# Mutating a minibinder against a MerR-like protein

The target, a bacterial MerR-like DNA binding protein or one domain of it: MLSYEDCIGMCELTPEEIEAVAEHEHVPEIVAAELGNYLLNCEDGVLRIRRILLDDIHAAEAAGDRARCLHLKLVLKHFMDNHPDRRAD

The starting binder, 89 residues long: SKEELAEKIEKIIDKLEEIVRSGNPPTKEQKEAADETLELGEKAQDFLGDDAKAILSAIKKRKFSGNPSSFFIFYILVFLKRLLKYLKQ

A model of the two together, with the target as the first chain:
Amino acid sequence: MLSYEDCIGMCELTPEEIEAVAEHEHVPEIVAAELGNYLLNCEDGVLRIRRILLDDIHAAEAAGDRARCLHLKLVLKHFMDNHPDRRAD
Amino acid sequence: SKEELAEKIEKIIDKLEEIVRSGNPPTKEQKEAADETLELGEKAQDFLGDDAKAILSAIKKRKFSGNPSSFFIFYILVFLKRLLKYLKQ
């Protein structure tokens, strides 16, 4: 059986990226890590994760949470730097 | 038997992965797969631990949601692959 620590250590997403996916999906972080890892191995998965992060940023903007918005923008930048999408611009 | 159940699960996984590769699947097929997955999950959840139960909860929430996630099919696939791994060990 995989523990929380095992799943986080095996996931190509950072803890901050996993947290953002979990927030968007309203699921525990262990589930978000598994979803994210599966998506990274899918043809359109990087675009889907990018969309999640953009949706989280837009939600933070709508809520007026400037600190969260800035945090998520840095998370998005890091994600794009480490997972370039060669299939889309 | 375990072998019959594993074979059934393999067929469901193959069908869902073909749908994913071909584009957005019809909602009816996703709901049917979710129903089958939830049925299997209720019978197997004591064997699979808390992580699998969290994935089942995510599937159940989305099946009854008025705003279903585009990731619904991926939650089903993640769960079925975990169950298949368990049955084959």

The site is mostly helical. Target Ile30, Val31, Leu35, Tyr38, Leu39 and Ile52 offer greasy surface among the charged Glu25, Glu34 and Arg48, and the binder meets them with helices 3 and 4. All structures and binding changes here are computed predictions, not observations. Each variant mutates the incumbent, the best binder so far, and is compared with it.

## 1. What does Phe74 to Lys do?

Predicted affinity decreases. Binder Phe74 rests against target Tyr38, Leu39 and Arg48, whereas the lysine variant has no reliable docking arrangement. A positive charge probably suits neither the greasy patch nor the nearby arginine.

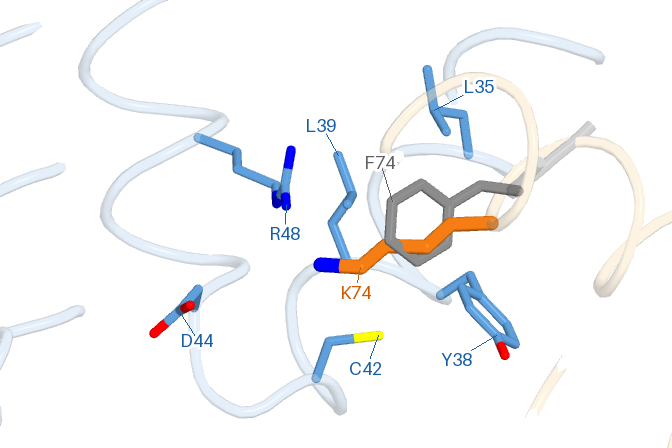
Phe74 to Lys, overlaid on the earlier pose near target Tyr38, Leu39 and Arg48, with the old side chain gray, the new orange and target residues blue. Here and below, any dashes link polar atoms that lie close in one sampled model; a bond that most other predictions lack is treated as absent in the text.

## 2. What follows from Gly49 to Leu?

Computed binding holds steady. This binder loop position gains a contact with target Met1, while binder Arg82 stops packing against target Glu34. The incumbent keeps its glycine.

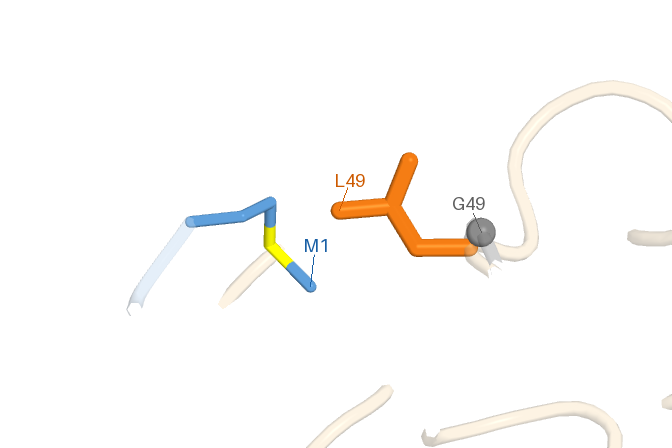
Gly49 to Leu beside target Met1.

## 3. How does Val78 to Ile fare?

It is predicted to improve binding and becomes the incumbent. On helix 4, isoleucine keeps valine's contacts with target Glu34 and Tyr38 and also reaches Leu35, as binder Phe74 now does. The extra carbon plausibly fills hydrophobic space.

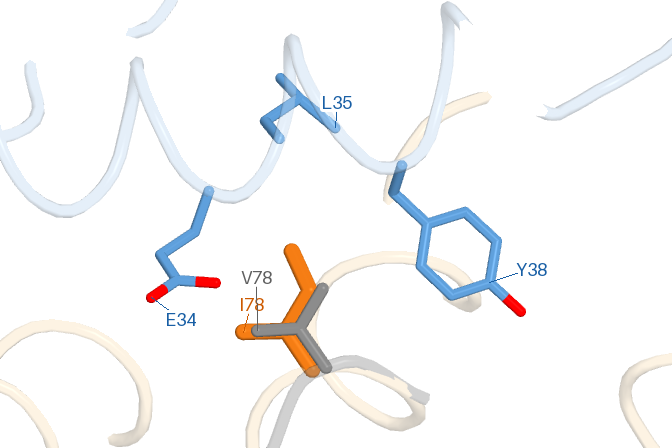
Val78 to Ile with target Glu34, Leu35 and Tyr38.

## 4. What about Ile78 to Asn?

Computed binding goes down, so isoleucine stays. Asparagine hydrogen-bonds to target Glu34 and touches Tyr4, but leaves Leu35 and Tyr38. The pose shifts, and binder Phe74 loses target Leu39 and Cys42. A polar bond seems a poor trade for nonpolar packing here.

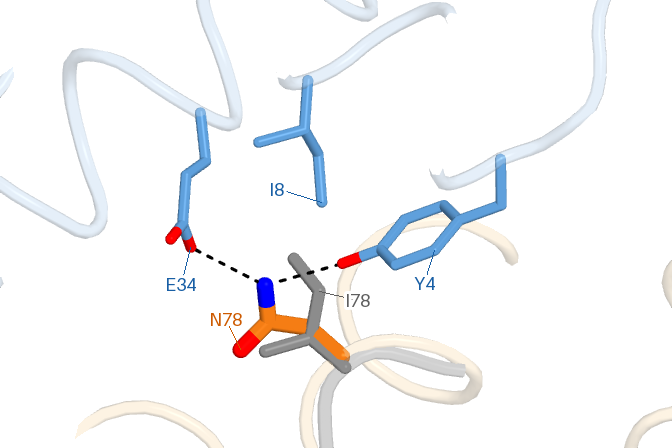
Ile78 to Asn near target Tyr4 and Glu34, with the old binder overlaid on the new pose.

## 5. What does Leu77 to Trp change?

Predicted affinity is about the same, and leucine remains. Either helix 4 side chain leans on target Tyr38. Binder Val20 gains packing and a backbone hydrogen bond there, but binder Glu17 loses its bond and Phe74 loses target Leu39 and Cys42. Gains and losses may cancel.

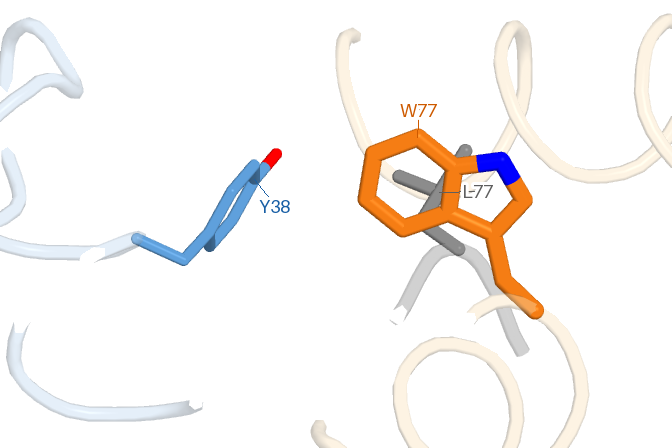
Leu77 to Trp against target Tyr38.

## 6. How does Glu17 to Leu compare?

Computed binding hardly moves, and the mutation is dropped. Glutamate on helix 1 hydrogen-bonds to target Tyr38, which leucine only grazes. That bond appears dispensable.

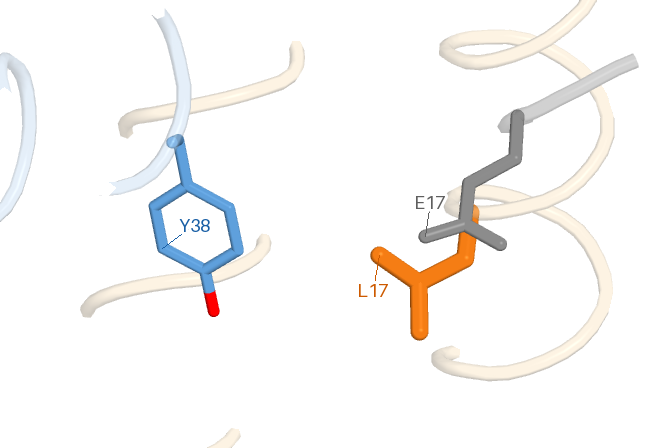
Glu17 to Leu near target Tyr38.

## 7. What comes of Asp51 to Lys?

Predicted affinity increases, making this the incumbent. Aspartate on helix 3 only brushes target Ile30 and Val31, while lysine packs against Glu34 and forms a salt bridge with it. Removing a negative charge near that glutamate may help. Elsewhere, binder Ser69 gains a hydrogen bond to target Glu25, and binder Glu17 loses its bond to target Tyr38.

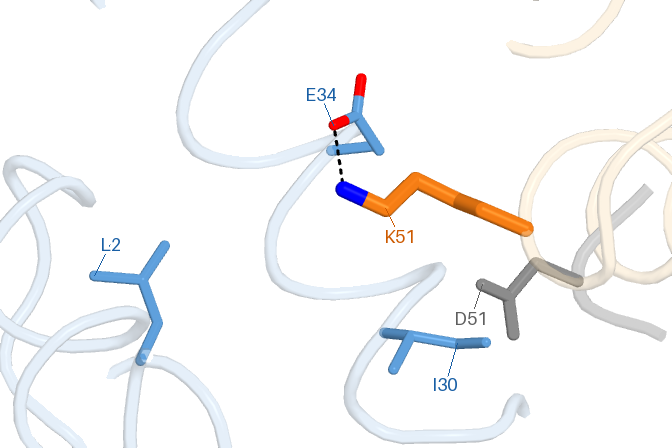
Asp51 to Lys with target Ile30 and Glu34.

## 8. What does Lys81 to Arg do?

Predicted binding is essentially unchanged, so lysine is retained. It lies against target Tyr38 from helix 4, while arginine keeps the charge but scarcely meets the ring. This packing seems to count for little.

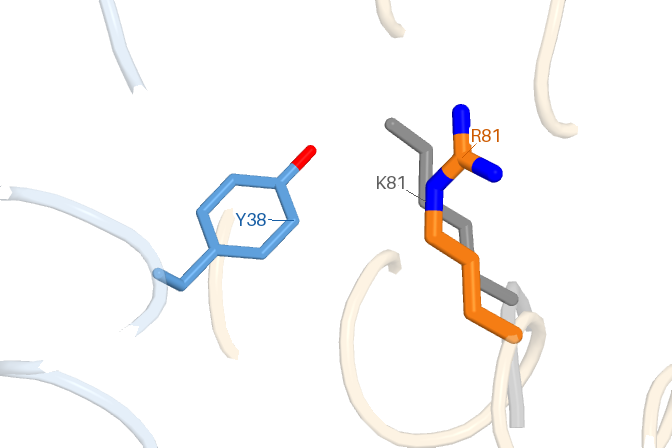
Lys81 to Arg beside target Tyr38.

## 9. How does Lys51 to Leu fare?

Computed binding stays level, and the incumbent keeps lysine. Leucine gives up the salt bridge but packs against target Ile30, Val31 and Glu34. Packing may substitute for charge pairing, or the earlier gain may come largely from removing aspartate.

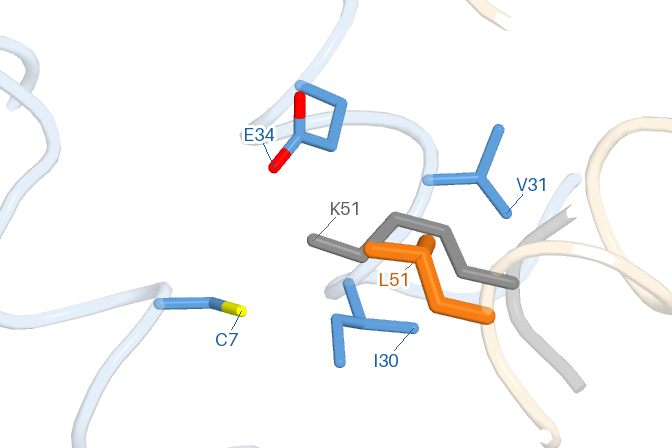
Lys51 to Leu with target Ile30, Val31 and Glu34.

## 10. What about Phe71 to His?

Predicted affinity barely changes, and phenylalanine stays. Its ring on helix 4 touches target Glu25, Leu35, Leu39, Arg48 and Ile52. Histidine keeps only Glu25 and Ile52, and hydrogen-bonds to Glu25 as binder Ser69 lets go. The broader packing appears replaceable.

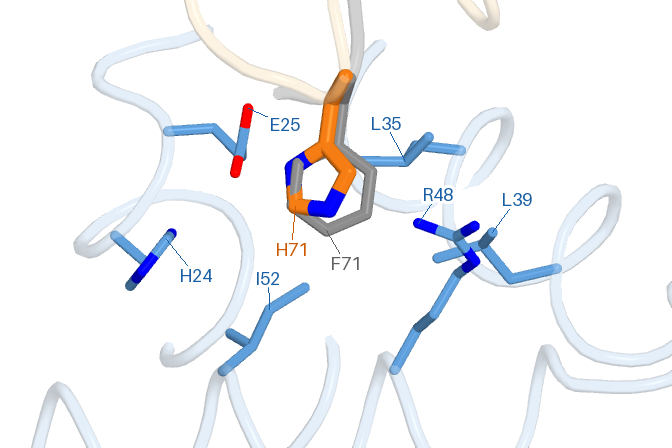
Phe71 to His among target Glu25, Leu35, Leu39, Arg48 and Ile52.

## 11. What follows from Ile55 to Gln?

Computed binding goes down sharply, and the variant is discarded. Isoleucine on helix 3 sits against target Val31; with glutamine, the binder cannot be placed with confidence. A polar amide may disrupt this greasy contact or the binder's own helix packing.

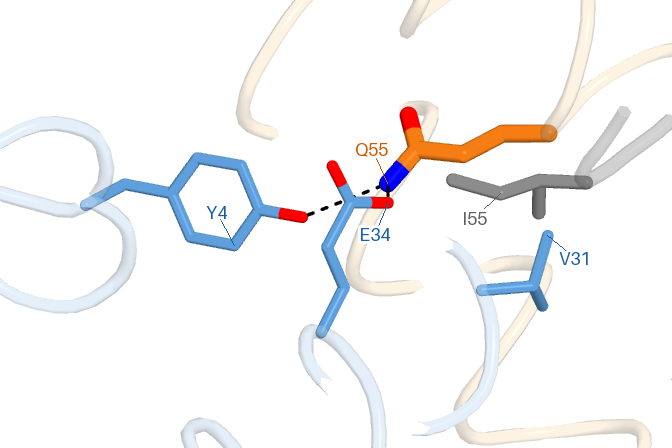
Ile55 to Gln near target Val31 and Glu34.

## 12. How does Arg62 to Lys compare?

The mutation is predicted to improve binding and joins the incumbent. From helix 3, either side chain forms a salt bridge with target Glu25 and hydrogen-bonds to its backbone. Binder Lys81 gains a hydrogen bond to target Tyr38, while binder Ile55 loses target Val31. These contacts do not clearly explain the gain.

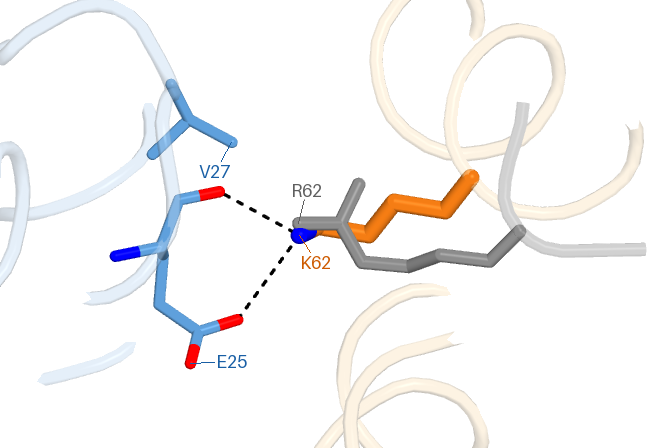
Arg62 to Lys with target Glu25 and Val27.

## 13. What does Phe71 to Tyr change?

Predicted affinity remains similar, so tyrosine is not adopted. It hydrogen-bonds to the backbone of target Arg48 and touches His24 but loses Leu35, while binder Ile78 loses target Glu34. As with histidine, a new hydrogen bond brings no evident net benefit.

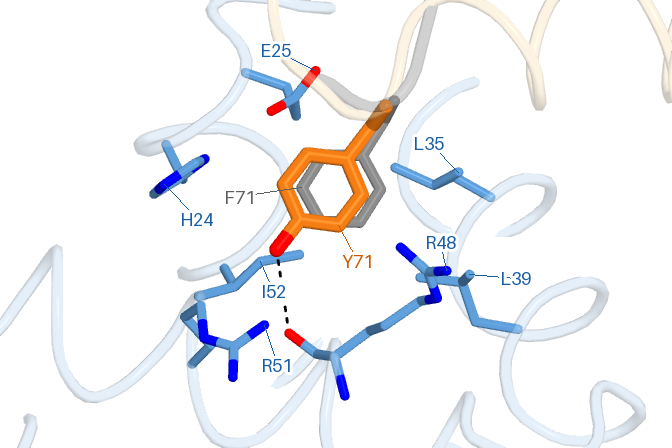
Phe71 to Tyr with target His24, Glu25, Arg48 and Ile52.

## 14. What comes of Ser69 to Phe?

This is predicted to impair binding, and serine is kept. Its hydroxyl bonds from a binder loop to target Glu25, whereas phenylalanine finds no lasting contact. Binder Lys81 also loses its bond to target Tyr38. Unlike in the His71 variant, no new donor serves Glu25, which may explain the cost.

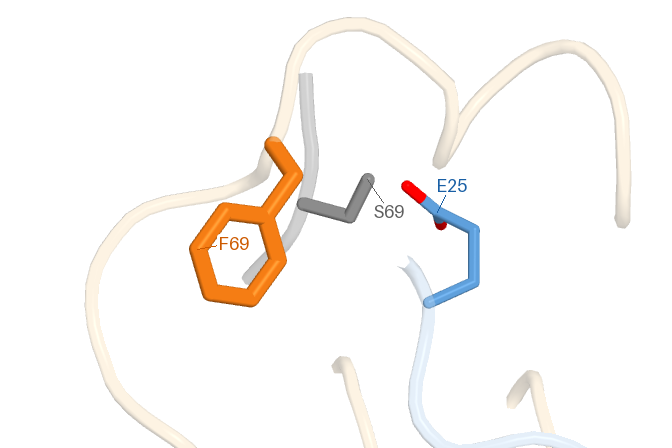
Ser69 to Phe near target Glu25.

## 15. What do Pro26 to Gly, Asn67 to Asp and Phe71 to Leu do together?

Computed binding goes up, and all three enter the incumbent. Binder loop positions 26 and 67 have no consistent target contact before or after. Leu71 keeps target Glu25 and Ile52 but gives up Leu35, Leu39 and Arg48. Binder Tyr75 gains packing against target Val27, while binder Ile78 loses target Glu34. The contacts offer no clear explanation, and no single mutation can be credited.

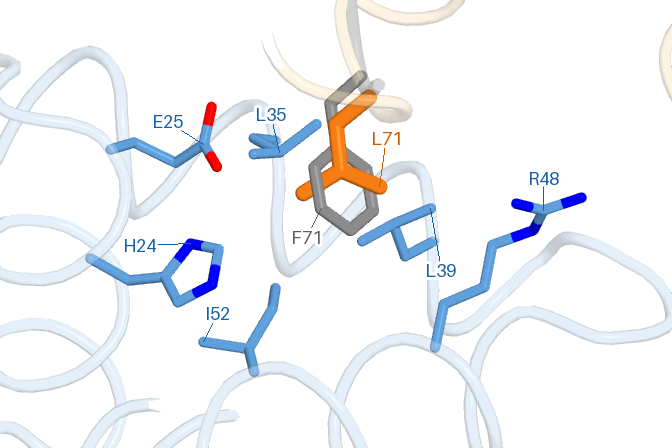
Phe71 to Leu among target Glu25, Leu35, Leu39, Arg48 and Ile52.

## 16. How does Ala54 to Gln fare?

Computed binding shows no real change, so alanine stays. Both helix 3 side chains skim target Ile30 and Val31, and glutamine also skims Pro28. Binder Ile55 regains target Val31 and binder Leu71 reaches target Leu39, without apparent benefit.

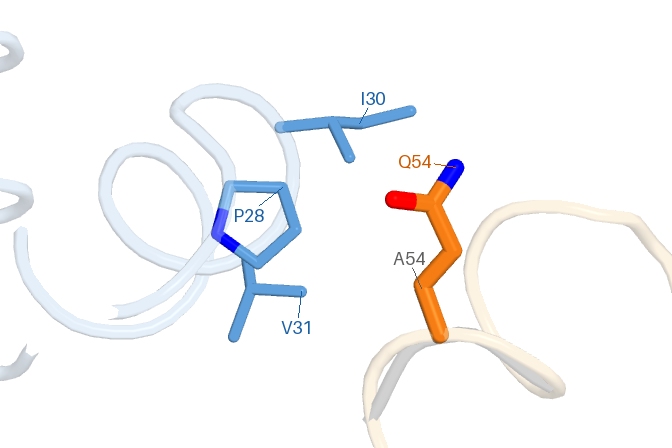
Ala54 to Gln near target Pro28, Ile30 and Val31.

## What this target wants

Variant 15 is the best overall, with a confidently modelled interface and far stronger predicted binding than the start: SKEELAEKIEKIIDKLEEIVRSGNPGTKEQKEAADETLELGEKAQDFLGDKAKAILSAIKKKKFSGDPSSLFIFYILIFLKRLLKYLKQ

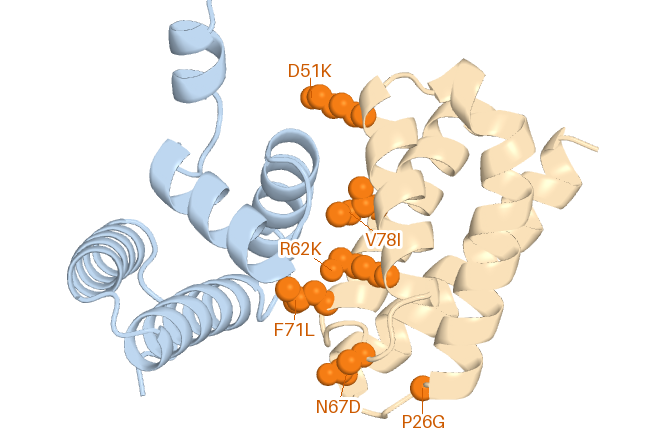
The final complex, with the target pale blue, the binder pale orange and side chains that differ from the start as orange spheres.

The predictions favor a hydrophobic face on binder helix 4. Phe74 covers target Tyr38, Leu39 and Arg48, and Ile78 fits against target Leu35 and Tyr38. Binder position 71, facing target Glu25 and Ile52, tolerates several side chains, and position 77 accepts leucine or tryptophan.

Around that face, they favor partners for the target's glutamates. Binder Lys62 and the small donor Ser69 serve target Glu25, while lysine or leucine at binder position 51 suits the surface by target Glu34. Binder Tyr75 and Arg82 also bond to target Glu25 and Glu34 respectively, though neither is tested by mutation.

In the binder, the predictions argue against lysine at 74, polar amides at 55 or 78, aspartate at 51 and a bulky ring at 69. Extra contacts alone do not reliably raise predicted affinity.